The binder covered a surface of the phospholipid scramblase from Enterobius vermicularis made up of a largely hydrophobic helical stretch, its flanking loops and the face of some neighbouring strands. The effects described here were computational: predicted structures and their ranking, with no assay, decided each outcome.

Target sequence: MEAAVQEAELSTLLKDSNYTILLKDGFSMSDRLDEVMLEILGYDSKRLLSGTMIQGQGVVLTTNGNRSFMEVGVTDEPQITLGKIYGPNRTLLHTVEFDEKDGDYGYWNIMKNGEQFIRVEVKKLTKIMPCLSALFKCCLCMKGDQELSYYSRDGQSQIGRTAPGICRTGKNVIVYFQPIASTEERLALLGTSILFVIEVLYPQYAKWVRLGETF

Starting binder, a 90-residue minibinder: SYPLTEEEKEYIIEKLEEIFDEIMEDEDKKEEFIDNSQEVLKNYVKDTPEYKKVRKKIRRLVKMIRSGAPLKDAKKALRELLKQIFKAFQ

Predicted complex (target, then binder):
């Protein structure tokens, strides 16, 4: 009996160059603990993973076969530790911590075993996105003016990016992987992107997880 | 940051083409798109040689929309415009 995703399946599910994190329209943040909160969309907008919010814990991602893929956990002090990333068997893999802060921008670190694993630059959106947004104003999926750039442990290689999504249907962000990004790095980027969505872009979601209060 | 990959560019283009389908079905949205295009010409694609091709393709797309060009032709022009934007802003 397999309740969790195996290593080969992790690599297969994360093989594509980008994934969309889509927040469900009509999500009730009151008493519906088993309601799907978000979806992870792959190639051709196919749903690959479903996220279920669990009060007092976080967001649990499951496959279409109902196997546990990962969990993203909230913390009591999100201004210090943004969140936690757990693997398929609820093994703590990473914490996401602030390093340097300059208003809404700066740097975060994705930690592994107490050491920096991935450095995250939180910066203003590139010029391409403001230009496209101005041209297509009716595509109102963008919130905030931030994007995340992810760098390997040694800081020499950018391994991915997270940016606001481009669509009219709901709230989304897109996580992009460079080909050199390992499966573990891709998992960390995906988990960090979910934390970015629920703690930074739409903090009412993480607030509900911590407190259970409606908006 | 790094330049967008060809896969990232193609994803963005495909999503914007979907939005454009909706724009072209609504006369109010068409007019808004034309107004947006003028604002982009004014504020984002300055009158310099490096943006000349982008400006030309924006004006061409606007002209096609105003003249009632078939959706297929307008989308082809949109795709060429988007590719030029990625090239010019790299």
């Amino acid at each position: 009996m397999e309740a969790a995703v195996q290593e080969a399946e992790l690599s297969t599910l994360l093989k594509d160059s980008n994934y969309t994190i889509l927040l469900k329209d009509g999500f009730s943040m009151s008493d519906r603990l088993d309601e799907v909160m978000l979806e992870i969309l792959g190639y051709d907008s196919k749903r690959l993973l479903s996220g279920t919010m669990i009060q007092g814990q976080g967001v649990v991602l499951t496959t279409n076969g109902n196997r546990s893929f990962m969990e993203v956990g909230v913390t009591d002090e999100p201004q210090i530790t943004l969140g936690k990333i757990y693997g398929p068997n609820r093994t703590l893999l990473h914490t996401v911590e602030f390093d340097e802060k300059d208003g809404d921008y700066g740097y975060w670190n994705i930690m592994k075993n107490g050491e920096q694993f991935i450095r995250v630059e939180v910066k203003k959106l590139t010029k391409i996105m403001p230009c496209l947004s101005a041209l297509f104003k009716c595509c109102l999926c963008m919130k905030g003016d931030q994007e995340l750039s992810y760098y390997s442990r040694d800081g020499q290689s950018q391994i991915g990016r997270t940016a606001p999504g481009i669509c009219r249907t709901g709230k989304n962000v897109i996580v992009y992987f460079q080909p050199i990004a390992s499966t573990e790095e891709r998992l960390a980027l995906l988990g960090t992107s979910i934390l970015f969505v629920i703690e930074v872009l739409y903090p009412q979601y993480a607030k509900w997880v911590r407190l259970g209060e409606t908006f | 940051s790094y330049p967008l990959t060809e896969e990232e560019k193609e994803y963005i283009i495909e999503k914007l083409e979907e939005i454009f389908d909706e724009i072209m079905e609504d006369e109010d949205k068409k007019e808004e798109f034309i107004d947006n295009s003028q604002e982009v010409l004014k504020n984002y694609v300055k009158d310099t040689p490096e943006y000349k091709k982008v400006r030309k393709k924006i004006r061409r797309l606007v002209k096609m929309i105003r003249s009632g060009a078939p959706l297929k032709d307008a989308k082809k022009a949109l795709r060429e415009l988007l590719k030029q934007i990625f090239k010019a802003f790299q």

In the starting model, binder helix 1 ran past target I166, R168 and I174, while helices 2 and 4 met the stretch from target K127 to F136. Every mutation was made in the binder, on the incumbent, meaning the best design so far.

With Y to N at position 2 and S to F at position 37, predicted association was on par with the incumbent. In the N-terminal loop, Y2 had rested against target Q158, R161 and Q178, whereas the smaller amide only hydrogen-bonded to Q158. On helix 2, F37 leaned on target L135, which serine had merely grazed. Neither mutation was kept.

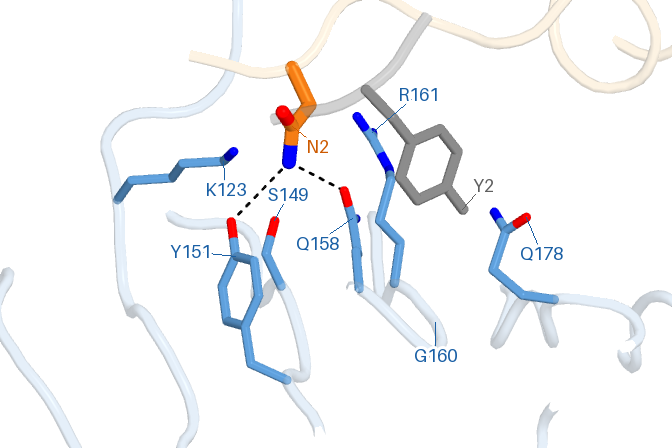
Y to N at position 2 near target Q158, R161 and Q178, with the old side chain gray, the new one orange and target residues blue. Only one of the repeated predictions is pictured each time, with dashes for its possible hydrogen bonds; the text follows the consensus of the predictions, so the two can differ.

Owing to Y to K at position 2 and L to V at position 16, the modelled complex weakened greatly. No reliable binding arrangement emerged. L16, on helix 1, had nestled among target L132, F136 and I166, which the shorter valine may have struggled to span. Lysine could also have been repelled by target R161.

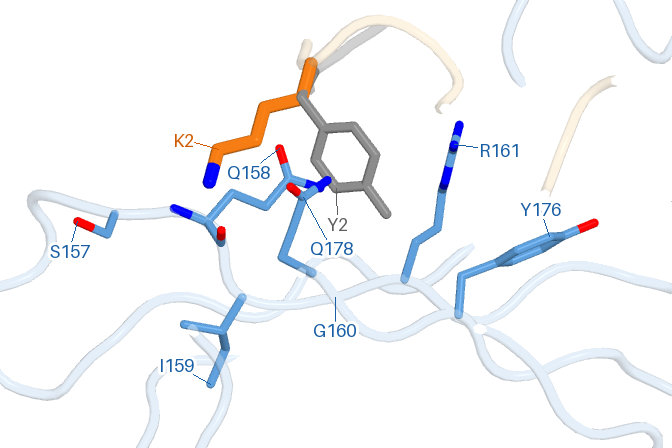
Y to K at position 2, overlaid on the earlier pose, near target Q158, R161 and Y176.

The next trial made two mutations, I to N at position 23 and S to W at position 37, and predicted binding declined steeply. The binder could not be placed with confidence. Asparagine removed a hydrophobic partner of target F136, and tryptophan may have been too bulky beside target L135, but the two effects could not be separated.

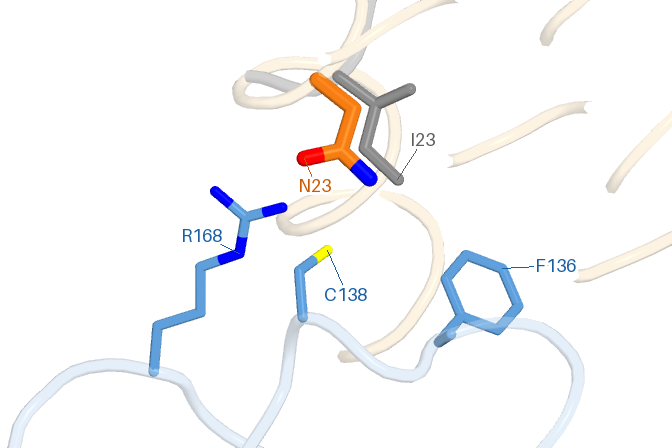
I to N at position 23, overlaid on the earlier pose, near target F136, C138 and R168.

The binder carrying N to M at position 43 and F to L at position 89 was predicted to outperform the incumbent. N43 on helix 2 had no lasting contact, but methionine reached target A134, which binder Y44 released. On helix 4, leucine kept phenylalanine's contacts with target I128 and C131 and lost K127. Flexible aliphatic side chains may have fitted this nonpolar patch better. Both mutations were carried forward.

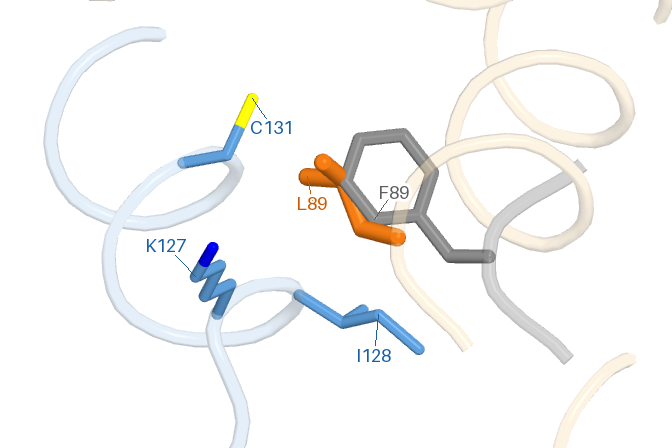
F to L at position 89, beside target K127, I128 and C131.

For F to Y at position 86 with L to A at position 89, the prediction was a loss of affinity. Both helix 4 positions still touched target I128, but alanine no longer reached target C131. Reduced hydrophobic cover or the added hydroxyl could have been responsible, and the pair was dropped.

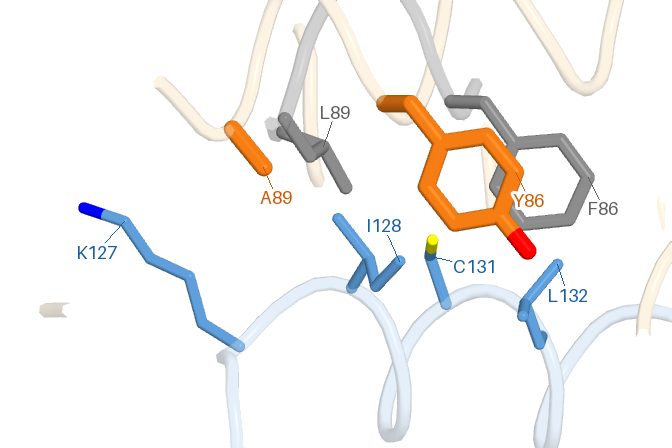
L to A at position 89 and F to Y at position 86, near target I128, C131 and L132.

With L to A at position 4 and Y to F at position 11, predicted association was strongly favored over the incumbent. Residue 4 gave up its contact with target I128. F11 lost tyrosine's hydrogen bond to target T20 but lay against N18 and Y176 as well as I174. Binder Y2 also moved, leaving target Q158 for L125 and M129 and forming a backbone hydrogen bond to E147. The smaller alanine plausibly let the loop settle there. This design became the incumbent.

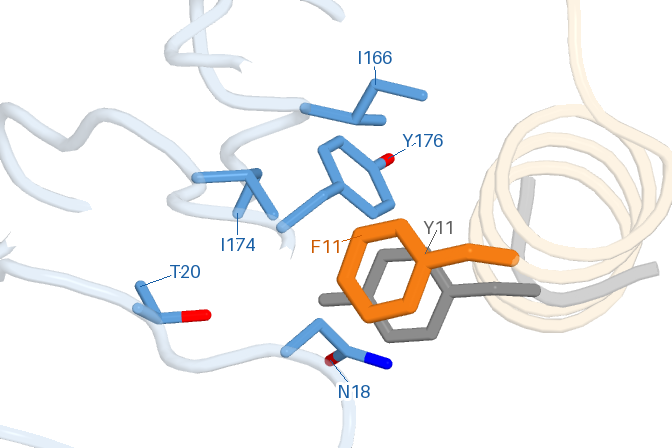
Y to F at position 11, among target N18, T20, I174 and Y176.

After F to Y at position 11 and M to N at position 43, the complex was predicted to hold about as before. Y11 touched only target I174, and neither residue at 43 made a steady contact in this background. Since both reversions were tolerated together, A4 seemed the likelier source of the preceding gain. The incumbent stayed.

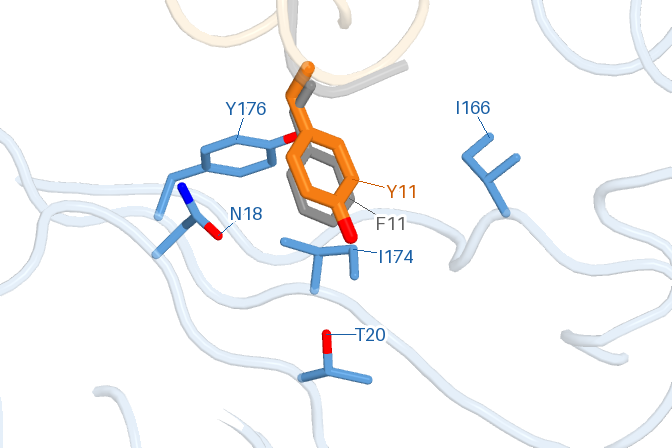
F to Y at position 11, among target N18, T20, I174 and Y176.

Another trial introduced Y to H at position 2 and F to M at position 33, and computed binding fell sharply. Y2 had been surrounded by target L125, M129, E147, R161, A163 and Y176, hydrogen-bonding to the last. The smaller, more polar histidine sat instead by target Y151 and Q158. On helix 2, methionine kept target F136 but lost L135, so both sites gave up hydrophobic contact.

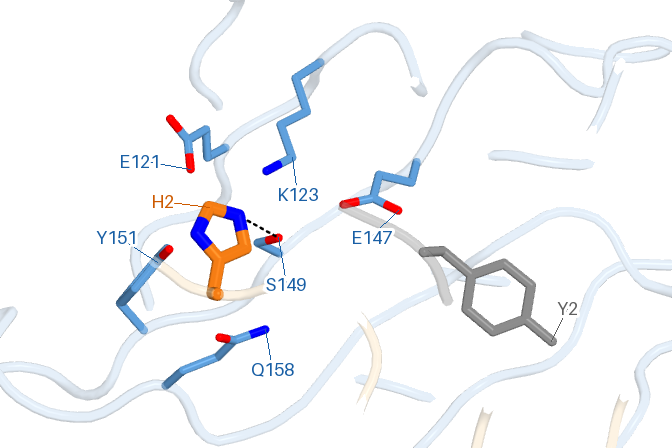
Y to H at position 2 near target E147, Y151 and Q158, with the old binder overlaid on the new pose.

The binder with P to K at position 3 and L to F at position 89 was predicted to fall far short of the incumbent. Proline had rested on target I128, while lysine found no stable partner, and binder Y2 lost target L125, M129 and its backbone bond to E147. F89 touched the same residues as leucine, which suggested that losing the rigid proline had unsettled the loop.

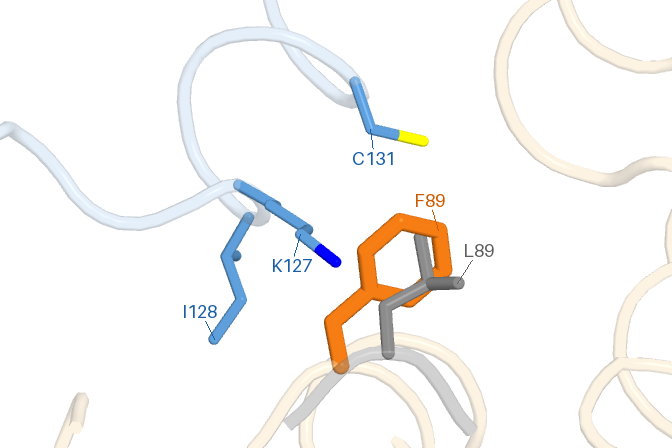
L to F at position 89, beside target K127, I128 and C131.

For I to L at position 12 with F to Q at position 86, the forecast was a large loss of affinity. No dependable pose was found. I12 had bridged target M129 and I166, and F86 had covered target I128. A polar amide in place of the ring seemed the harsher substitution, though leucine's different branching might also have mattered.

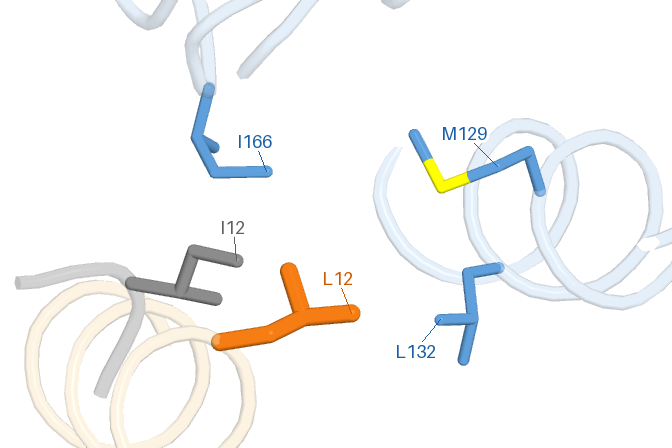
I to L at position 12, near target M129, L132 and I166.

With Y to R at position 2 and L to V at position 16, predicted association was heavily disfavored relative to the incumbent. The model again settled on no clear arrangement. Arginine brought positive charge to a site lined by target R161, while valine shortened the side chain facing target L132, F136 and I166.

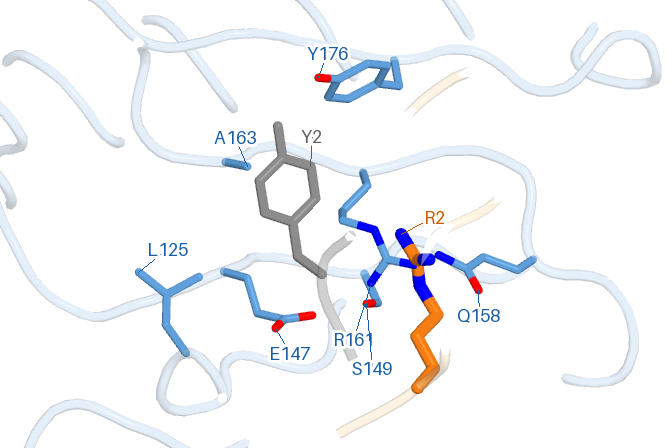
Y to R at position 2, overlaid on the earlier pose, near target L125, E147, R161 and Y176.

Owing to S to Y at position 1 and F to Y at position 33, the modelled complex weakened markedly. Serine had touched target T126, but the bulky Y1 only brushed Q158, and binder Y2 slipped away from target L125 and M129 toward Q158. Y33 retained target L135 and F136, so the displaced terminus was the more visible explanation.

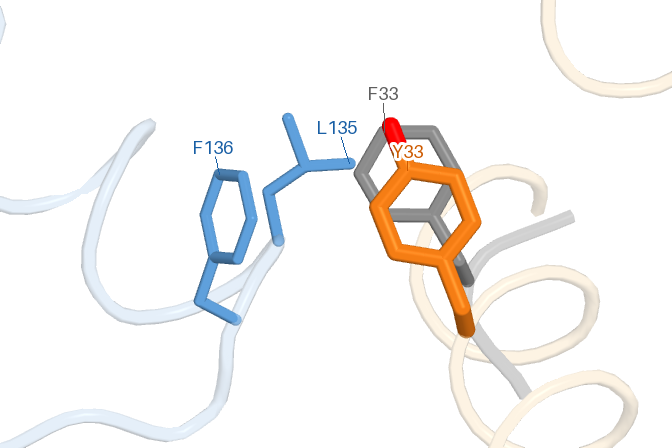
F to Y at position 33, beside target L135 and F136.

Two mutations were then made on helix 2, K to F at position 29 and F to M at position 33, and predicted binding dropped severely. The placement was too uncertain to read contacts. K29 had lain against target C139, and F33 against target L135 and F136. M33 appeared in both this trial and the one with H2, hinting that the ring mattered without isolating it.

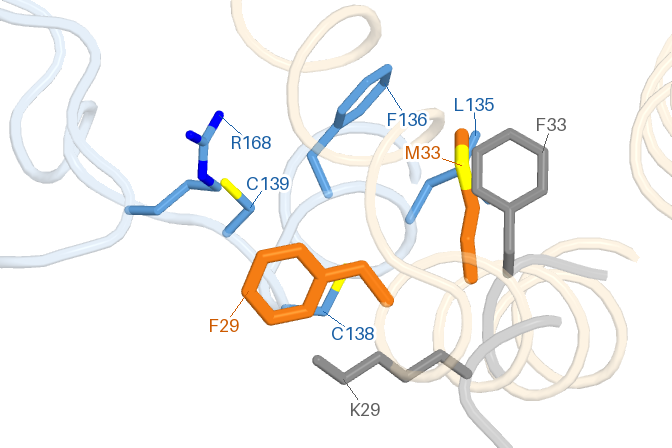
F to M at position 33 and K to F at position 29, near target L135, F136 and C139.

The binder carrying E to Q at position 7 and F to L at position 11 was predicted to match the incumbent. Glutamine kept the hydrogen bond to target S17, and leucine still covered target I174 and Y176, although both lost N18. Neither the charge nor the ring appeared essential on this part of helix 1. The incumbent was retained.

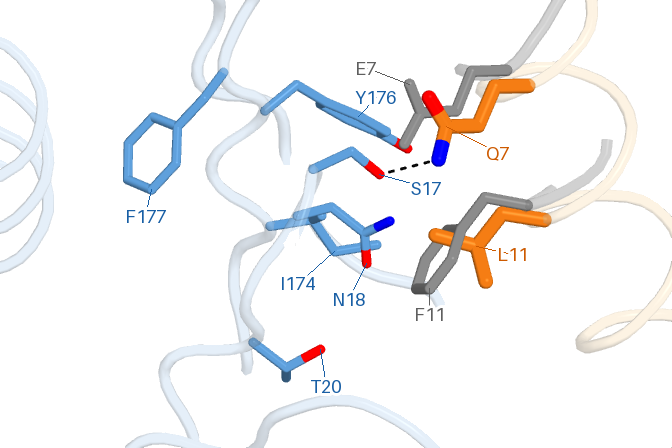
F to L at position 11 and E to Q at position 7, near target S17, N18, I174 and Y176.

For A to R at position 4 with F to M at position 11, the prediction was much lower affinity. R4 formed a salt bridge with target E147 but came close to the like-charged R161, and binder Y2 lost its hold on target L125, M129 and the E147 backbone-mediated bond. M11 kept target N18 while abandoning I174 and Y176. The new ion pair apparently could not repay these losses.

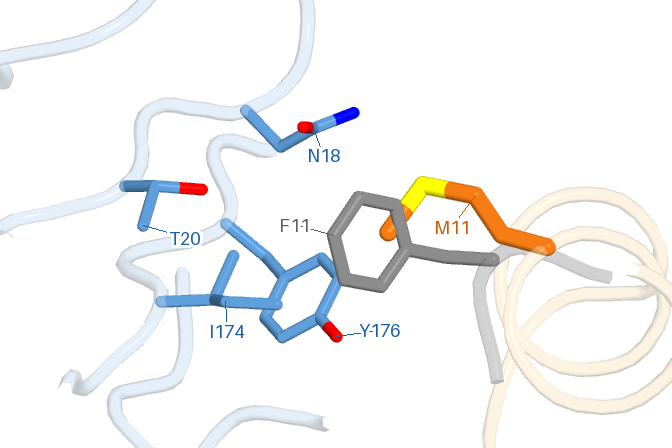
F to M at position 11, near target N18, I174 and Y176.

With F to I at position 86 and L to Q at position 89, predicted association was far less favorable than the incumbent's. I86 shifted from target I128 to M129, and the polar Q89 left I128 and only skimmed K127 and C131. Binder Y2 also lost target M129 and E147, suggesting that helix 4 and the terminal loop supported each other.

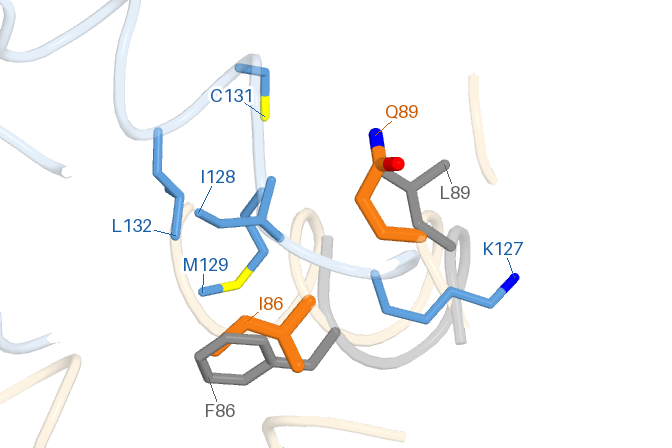
L to Q at position 89 and F to I at position 86, near target I128, M129 and C131.

Owing to L to V at position 16 and N to G at position 36, the computed complex weakened substantially. Valine kept target F136 but no longer reached L132 or I166. N36 had hydrogen-bonded to the backbone of target L135 and lain against K137. Glycine lacked the side chain for this and may also have loosened helix 2.

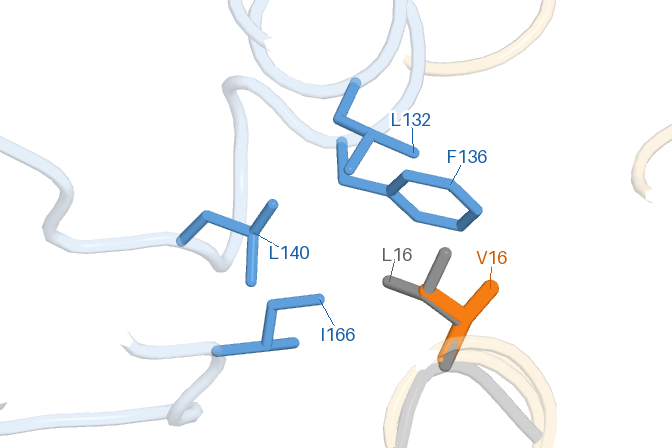
L to V at position 16, near target L132, F136 and I166.

The best design overall came from the sixth trial and carried A4, F11, M43 and L89. It was predicted to bind far better than the start, with a confidently modelled interface.

Final sequence: SYPATEEEKEFIIEKLEEIFDEIMEDEDKKEEFIDNSQEVLKMYVKDTPEYKKVRKKIRRLVKMIRSGAPLKDAKKALRELLKQIFKALQ

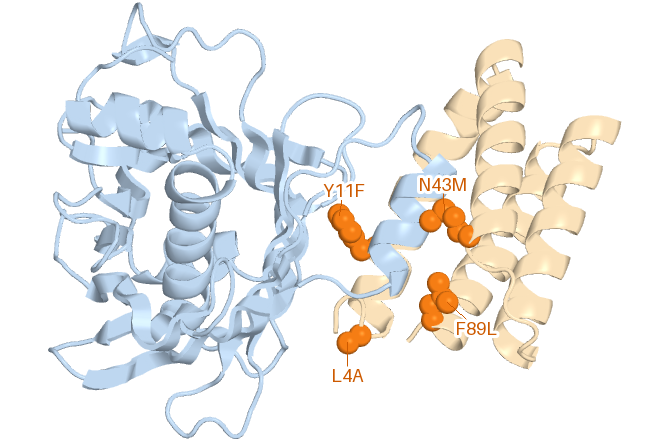
The final complex, with the target pale blue, the binder pale orange and side chains that differ from the start as orange spheres.

The predictions favored a binder with a closely seated N-terminal loop and hydrophobic cover over the target's helical stretch, although paired mutations left each position's share uncertain. In the loop, they favored Y2 against target L125, M129 and Y176, with P3 on target I128 and small residues at 1 and 4. Across the hydrophobic stretch, they favored binder I12 on target M129, L16 spanning L132, F136 and I166, I23 and F33 around F136, and F86 and L89 on I128. Binder N36 supplied a hydrogen bond to the target backbone, while E8 and E22, never varied, paired with target R161 and R168.

Binder position 11 accepted F, Y or L against target I174, and positions 7 and 43 looked permissive. The predictions argued against bulky or positively charged substitutions in the terminal loop, valine at 16, methionine at 33, glycine at 36, and polar amides at 23, 86 or 89.